The surface this nanobody covers is a patchwork of helices and loops on a bacterial phosphoglycolate phosphatase. All statements about binding here, structures and outcomes alike, come from computation rather than measurement.

Target sequence: MPIQIVIFDCDGVMFDTAGINRAYYNRVMTYMGRPEMTEEQFAYVHAHTGDESIAFLFEDERSFREAQAFRQTLDYMEFIPDMVMEPHLKPLIKTLRPRYKTAVVTNRTDTMPAIISEFDLKRDFDMVVTAWDVQNPKPDPEGLIKVLNHFRLSPEEAIYVGDTHVDEAASSAARVTFVAYANPGLNAAYHIHSLDEIRNIVR

Starting nanobody: EVQLVESGGGLVQPGRSLTLSCAASGFAFALYDMGWYRQAPGKQRELVAAISKSYIRYADSVKGRFTISRDNAKNSIYLQMNSLRPEDTALYYCAAAEDGSAKMYWGQGTQVTVSS

Structure prediction before any mutation:
């Protein structure tokens, strides 16, 4: 089946967010007078929501409330410039477009427009679907289905590149071919460690 | 326990105004993205307006007529709906999510009916 569109997740695919996520929560740890996170603590934090992460790091009610109050003073936008774009993202998009459509499906909300602006990505994607654009975020397939309907494509004409079980579930439910980025534990048709490998999948 | 409680709905004539309110509890309110969605009979639920720390977004159909606002001290968001039209008739829902989360929380909804 000829592929017509490549759909990307943002975090863990277009960008490595580990560094900024570590910096963000270590600022909370430092403010609270605690050592920086262990690798085990960071692994939890990187895979969970902000509320779950603070609850994990600060188990007593007083320290939880104090940490959450401090988090309200942090501006996530100050961390965005330090995100690390996957080095083959821009070259890949340049070779894909205009023959192939390109799209983003992400559970990000307001930070997605900021990322697009910061890294000059507005012209690289034909469509961007954020959590604001759906009733049900991933793992629900709604965002992927919205992309397919917009371009009048069948699921067999698309690939979705993601890095988590949330992406795997959304792709499976949408019946879109799943490409797992840098995560060998996922059930996917393809496993890649670099976005330039997409060229071999779509040809 | 996350709770979102909408109020302020009702029956109004075309061209009139209503203000919807949503009171939130059970989460660190200032850290969440909040929004208003609506569902007309037989339609899918759709975004009306969203507000985060840095950004406000409106559906094209309500732009210029509706205003979303946020009061972190009262753990509340509001929707000022001016110049109401019959096509604005819907059940209006408050929604909350952390950025990047797979979980979206919903209120029970408040009915807005615009009819002469």
């Amino acid at each position: 089946m000829p592929i017509q569109i490549v759909i990307f997740d943002c975090d863990g695919v277009m960008f490595d967010t580990a560094g900024i996520n570590r910096a963000y929560y270590n600022r909370v740890m430092t403010y609270m007078g605690r050592p920086e996170m262990t690798e085990e603590q960071f692994a939890y934090v990187h895979a969970h929501t902000g509320d779950e992460s603070i609850a994990f790091l600060f188990e007593d009610e007083r320290s939880f409330r104090e940490a959450q109050a401090f988090r309200q003073t942090l501006d996530y936008m100050e961390f965005i410039p330090d995100m690390v774009m996957e080095p083959h993202l821009k070259p890949l998009i340049k070779t894909l477009r205009p023959r192939y459509k390109t799209a983003v499906v992400t559970n990000r909300t307001d930070t997605m427009p900021a990322i697009i602006s910061e890294f000059d990505l507005k012209r690289d994607f034909d469509m961007v679907v954020t959590a604001w654009d759906v009733q049900n975020p991933k793992p629900d397939p709604e965002g992927l289905i919205k992309v397919l309907n917009h371009f009048r494509l069948s699921p067999e004409e698309a690939i979705y590149v993601g890095d988590t079980h949330v992406d795997e579930a959304a792709s499976s439910a949408a019946r879109v071919t799943f490409v797992a980025y840098a995560n060998p534990g996922l059930n996917a048709a393809y496993h890649i460690h670099s976005l330039d490998e997409i060229r071999n999948i779509v040809r | 326990e996350v709770q979102l409680v909408e109020s302020g709905g009702g029956l109004v004539q075309p061209g009139r105004s209503l203000t919807l309110s949503c009171a939130a509890s059970g989460f660190a309110f200032a850290l969440y993205d909040m929004g208003w969605y609506r569902q007309a009979p037989g339609k899918q639920r759709e975004l009306v307006a969203a507000i985060s720390k840095s950004y406000i977004r409106y559906a094209d159909s309500v732009k210029g007529r509706f205003t979303i606002s946020r009061d972190n001290a009262k753990n509340s968001i509001y929707l000022q709906m001016n110049s109401l039209r019959p096509e604005d008739t819907a059940l209006y829902y408050c929604a909350a999510a952390e950025d990047g989360s797979a979980k979206m929380y919903w209120g029970q909804g408040t009915q807005v009916t615009v009819s002469s």

Numbering runs sequentially along each chain, without an antibody scheme, and residues belong to the binder unless marked as the target's. Each variant is compared with the baseline, the best design so far.

Q: What does Y55H do in CDR2?

A: The predicted effect is positive, and H55 joins the baseline. Tyrosine lies against target D110 and W132, while histidine keeps only the aspartate contact. A smaller polar ring may suit that acidic neighbor better.

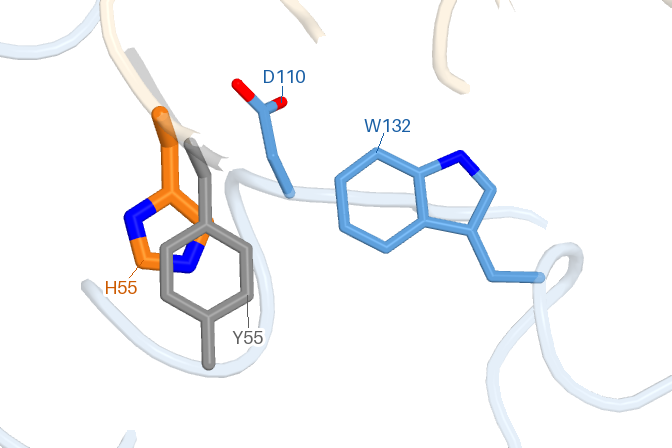
Y55H beside target D110 and W132, with the old side chain gray, the new one orange and target residues blue. The close-ups each come from a single predicted structure, whose polar contacts are dashed; a bond that most other predictions lack is treated as absent in the text.

Q: How does E98K+S101N fare in CDR3?

A: It has a strongly negative predicted effect. E98 hydrogen-bonds to target T49 and the backbone of target G50 and D51. Lysine loses these bonds and brings its positive charge near target R71. That probably outweighs the change at 101, where either residue makes little contact, though neither substitution is tested alone.

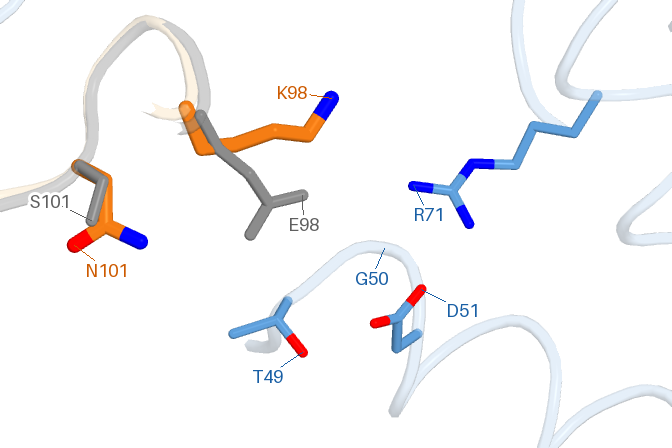
E98K+S101N with target T49, G50, D51 and R71.

Q: What about L31S in CDR1?

A: The predicted effect is negative. Leucine rests against target R71 and Q72, which serine hardly reaches. Long polar side chains have nonpolar stems, and leucine plausibly helps by covering them.

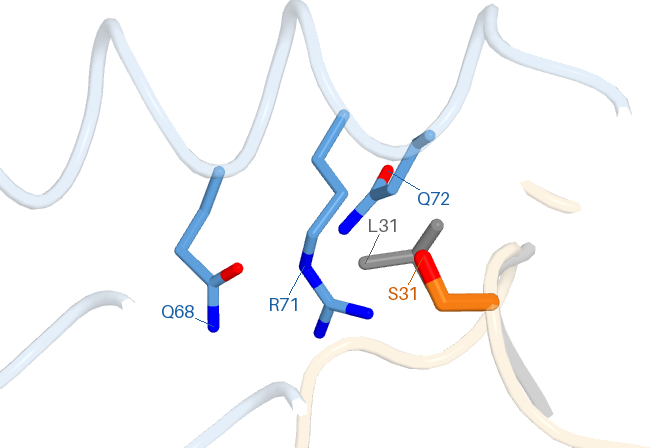
L31S near target Q68, R71 and Q72.

Q: What follows from S52K in CDR2?

A: This variant's predicted effect is negative. A hydrogen bond to target D110 becomes a salt bridge, while D99 loses its packing against target T111. The charge pairing may not repay the cost of accommodating a long side chain.

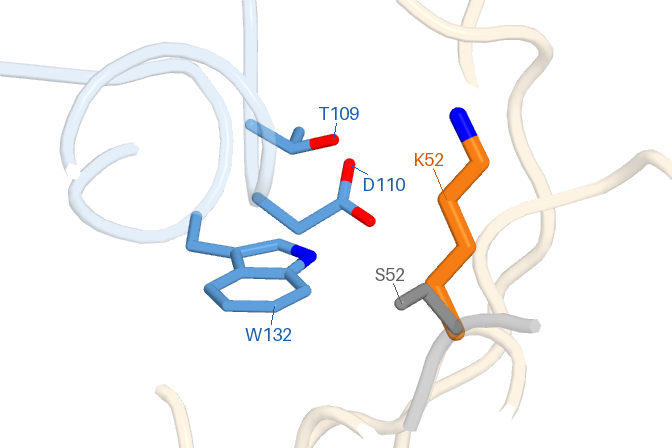
S52K with target T109, D110 and W132.

Q: How does A30Y+H55W, spanning CDR1 and CDR2, turn out?

A: The predicted effect is large and negative. Tyrosine touches target Q72 as alanine does, and tryptophan adds target P113 and A114 to the contact with target D110. These contacts do not explain the drop, though either ring may be too bulky.

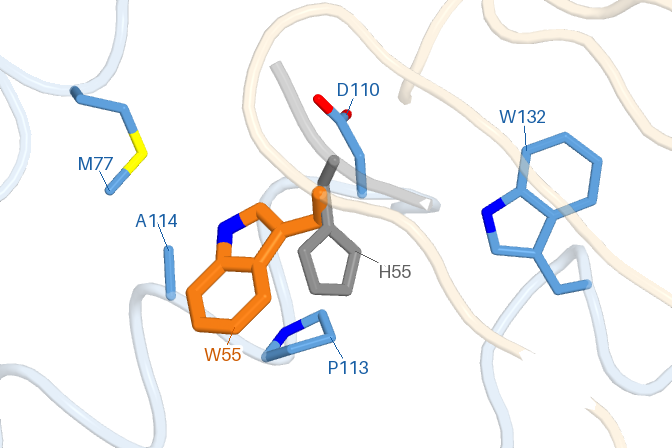
H55W among target M77, D110, P113 and A114.

Q: What happens with A102S in CDR3?

A: The predicted effect is positive, so S102 is carried forward. Alanine only grazes the surface, whereas serine hydrogen-bonds to target N107 and the backbone of target K138. Its hydroxyl seems to find polar partners while adding little bulk.

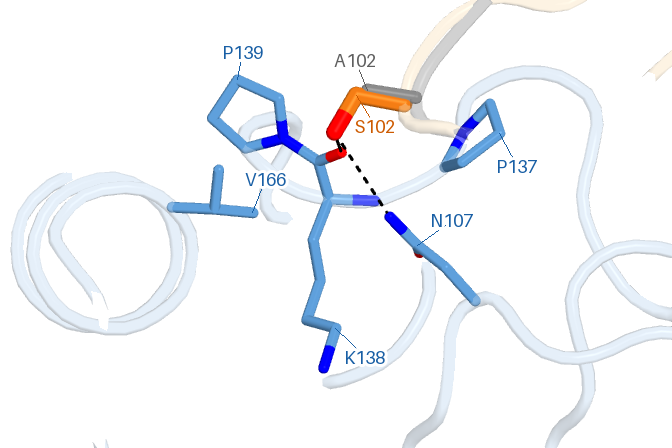
A102S beside target N107, P137 and K138.

Q: What does Y32H+R57H do across CDR1 and CDR2?

A: Its predicted effect is sharply negative. Y32 loses its hydrogen bond and packing with target D51, and R57 loses a hydrogen bond to target T130 and a salt bridge to target D133. Histidine, shorter and mostly neutral, appears to replace neither, but the two costs cannot be separated.

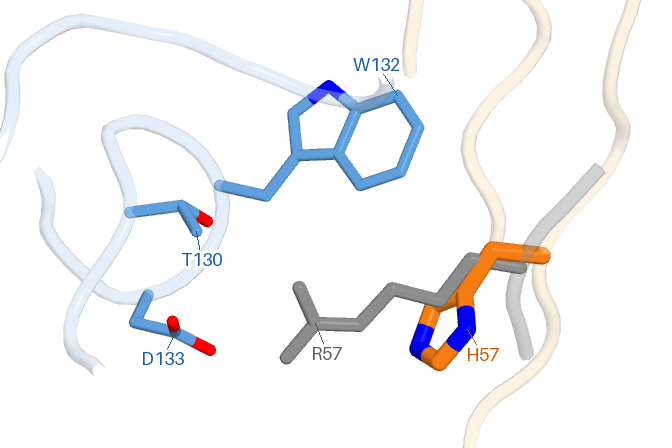
R57H with target T130, W132 and D133.

Q: And A30S+D33Y, both in CDR1?

A: The predicted effect is about neutral, and the baseline stands. Position 30 trades packing for a hydrogen bond with target Q72. Tyrosine at 33 lies against target T109 and W132, giving up a hydrogen bond to the threonine but removing a like charge near target D110. Gains and losses may cancel.

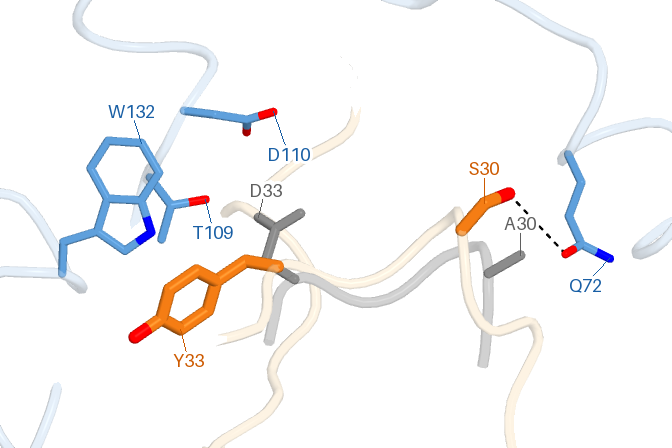
A30S+D33Y with target Q72, T109, D110 and W132.

Q: How does CDR3 respond to D99T?

A: With a strongly negative predicted effect. D99 hydrogen-bonds to target T109, at both side chain and backbone, and to target T111. Threonine makes none of these bonds, and E98, G100 and S102 each lose a bond too. Aspartate therefore seems to anchor the loop, despite the like charge of target D110 nearby.

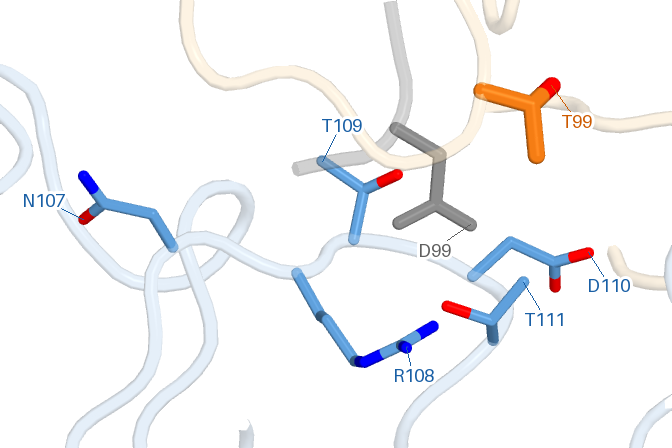
D99T beside target N107, T109, D110 and T111.

Q: What comes of E98Y in the same loop?

A: The predicted effect is negative. Tyrosine leans on target T49 and G50 and hydrogen-bonds to target R71, but glutamate's bonds to target T49, G50 and D51 disappear. Together with the lysine variant, this suggests that the site prefers a carboxylate, which can accept several hydrogen bonds at once.

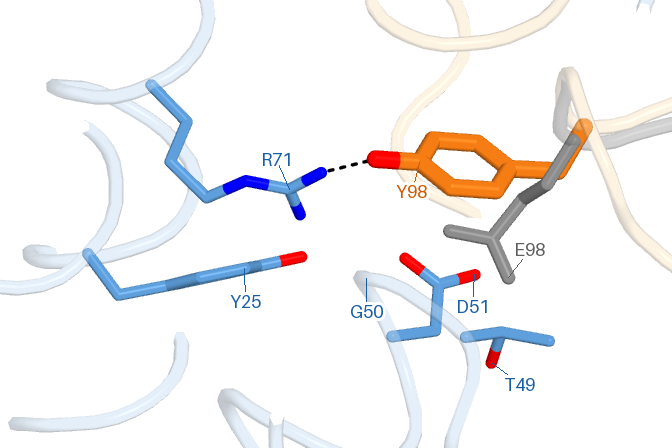
E98Y among target T49, G50, D51 and R71.

Q: Where does A28D+A97I, in CDR1 and CDR3, lead?

A: To a positive predicted effect, and both substitutions enter the baseline. Neither alanine makes much contact. D28 touches and hydrogen-bonds to target Q68, although it nears the like charge of target D51, while I97 just brushes target T109, A131 and P137. The new bond is a plausible cause, but either substitution could contribute.

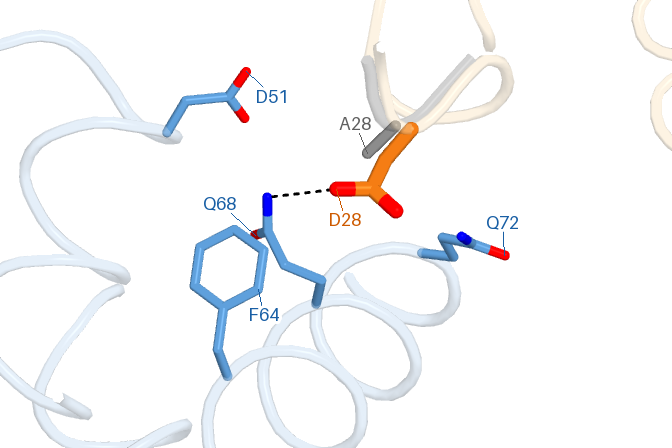
A28D with target D51, F64, Q68 and Q72.

Q: What does S101R do in CDR3?

A: Its predicted effect is negative. Arginine reaches target T49, but the backbone hydrogen bond from position 101 to target N107 goes, as does Y32's hold on target D51. The longer side chain may unsettle its neighbors.

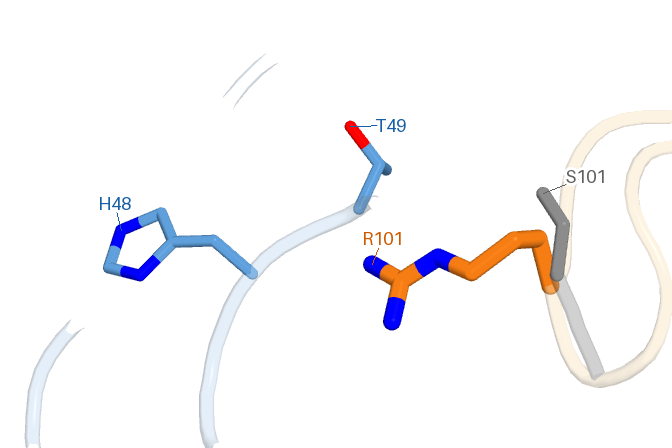
S101R near target H48 and T49.

Q: How about H55A+S101F, in CDR2 and CDR3?

A: The pair has a negative predicted effect. Alanine keeps contact with target D110 but loses target M77. Phenylalanine settles against target H48 and T49 without the bond to target N107, and E98 lets go of target T49 and D51. Either substitution could be responsible.

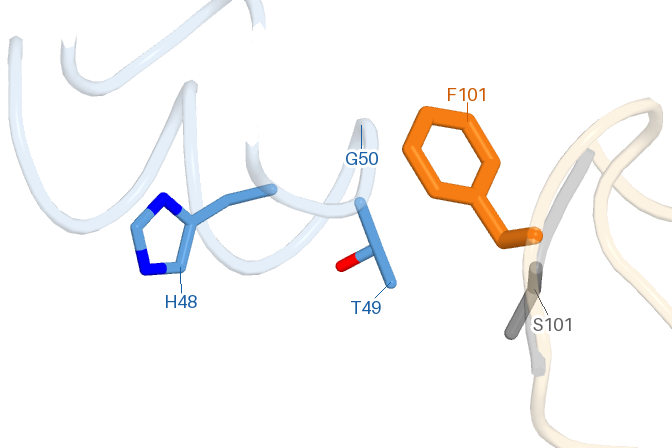
S101F beside target H48, T49 and G50.

Q: What happens with G100L, in the middle of CDR3?

A: The predicted effect is heavily negative. Glycine's backbone bond to target N107 gives way to leucine packing against target Y24 and Y76, and D99 loses bonds to target T111 and the backbone of target T109. Making room for a side chain probably shifts the loop.

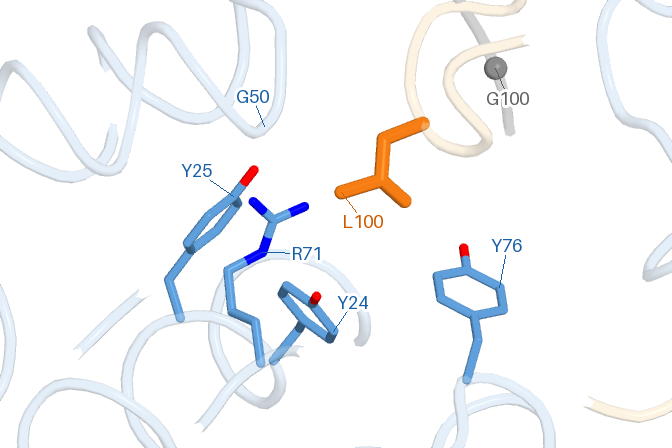
G100L, with the old binder overlaid on the new pose, near target Y24, Y25 and Y76.

Q: What do the adjacent substitutions S101F+S102N bring?

A: A negative predicted effect. F101 meets target H48 and T49 and this time keeps its backbone bond to target N107, yet E98 again loses hydrogen bonds. N102 rests on target P139 without serine's bonds to target N107 and K138. The added packing apparently fails to replace the polar contacts.

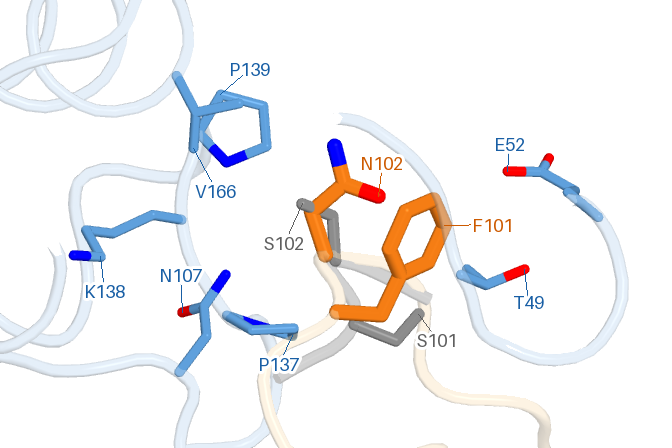
S101F+S102N with target T49, N107, K138 and P139.

Q: How does M34L+S101Y, in CDR1 and CDR3, compare?

A: The predicted effect is negative. Position 34 has little target contact either way. Tyrosine covers target H48 and T49 and swaps the bond to target N107 for one to the backbone of target H48, while L31 and E98 lose some packing. Bulk at 101 is again a likely cause, although M34L may contribute.

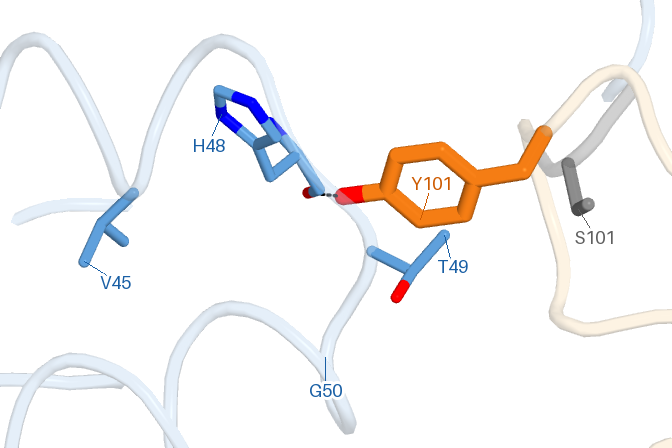
S101Y near target V45, H48 and T49.

The best design overall carries A28D+Y55H+A97I+A102S. Relative to the start, the predicted effect is strongly positive, and the interface is modelled with confidence.

Final nanobody: EVQLVESGGGLVQPGRSLTLSCAASGFDFALYDMGWYRQAPGKQRELVAAISKSHIRYADSVKGRFTISRDNAKNSIYLQMNSLRPEDTALYYCAAIEDGSSKMYWGQGTQVTVSS

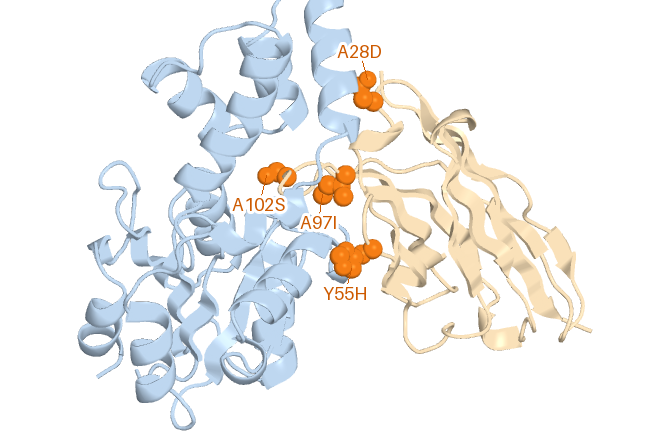
The whole final complex, with the target pale blue, the binder pale orange and side chains that differ from the start as orange spheres.

Against this target, the predictions favor a compact, polar CDR3 tip. That means carboxylates at 98 and 99 to bond around target T49 and T109, glycine at 100, and serines at 101 and 102 beside target N107. Around it, they favor leucine at 31 and histidine at 55. Paired substitutions also support Y32 and R57, which reach target D51 and D133, and D28 together with I97. L47 and A50 cover target W132, although no variant tests them.

The predictions disfavor large side chains at 100 and 101, lysine at 52 even with its salt bridge, and new packing that comes at the expense of CDR3's hydrogen bonds.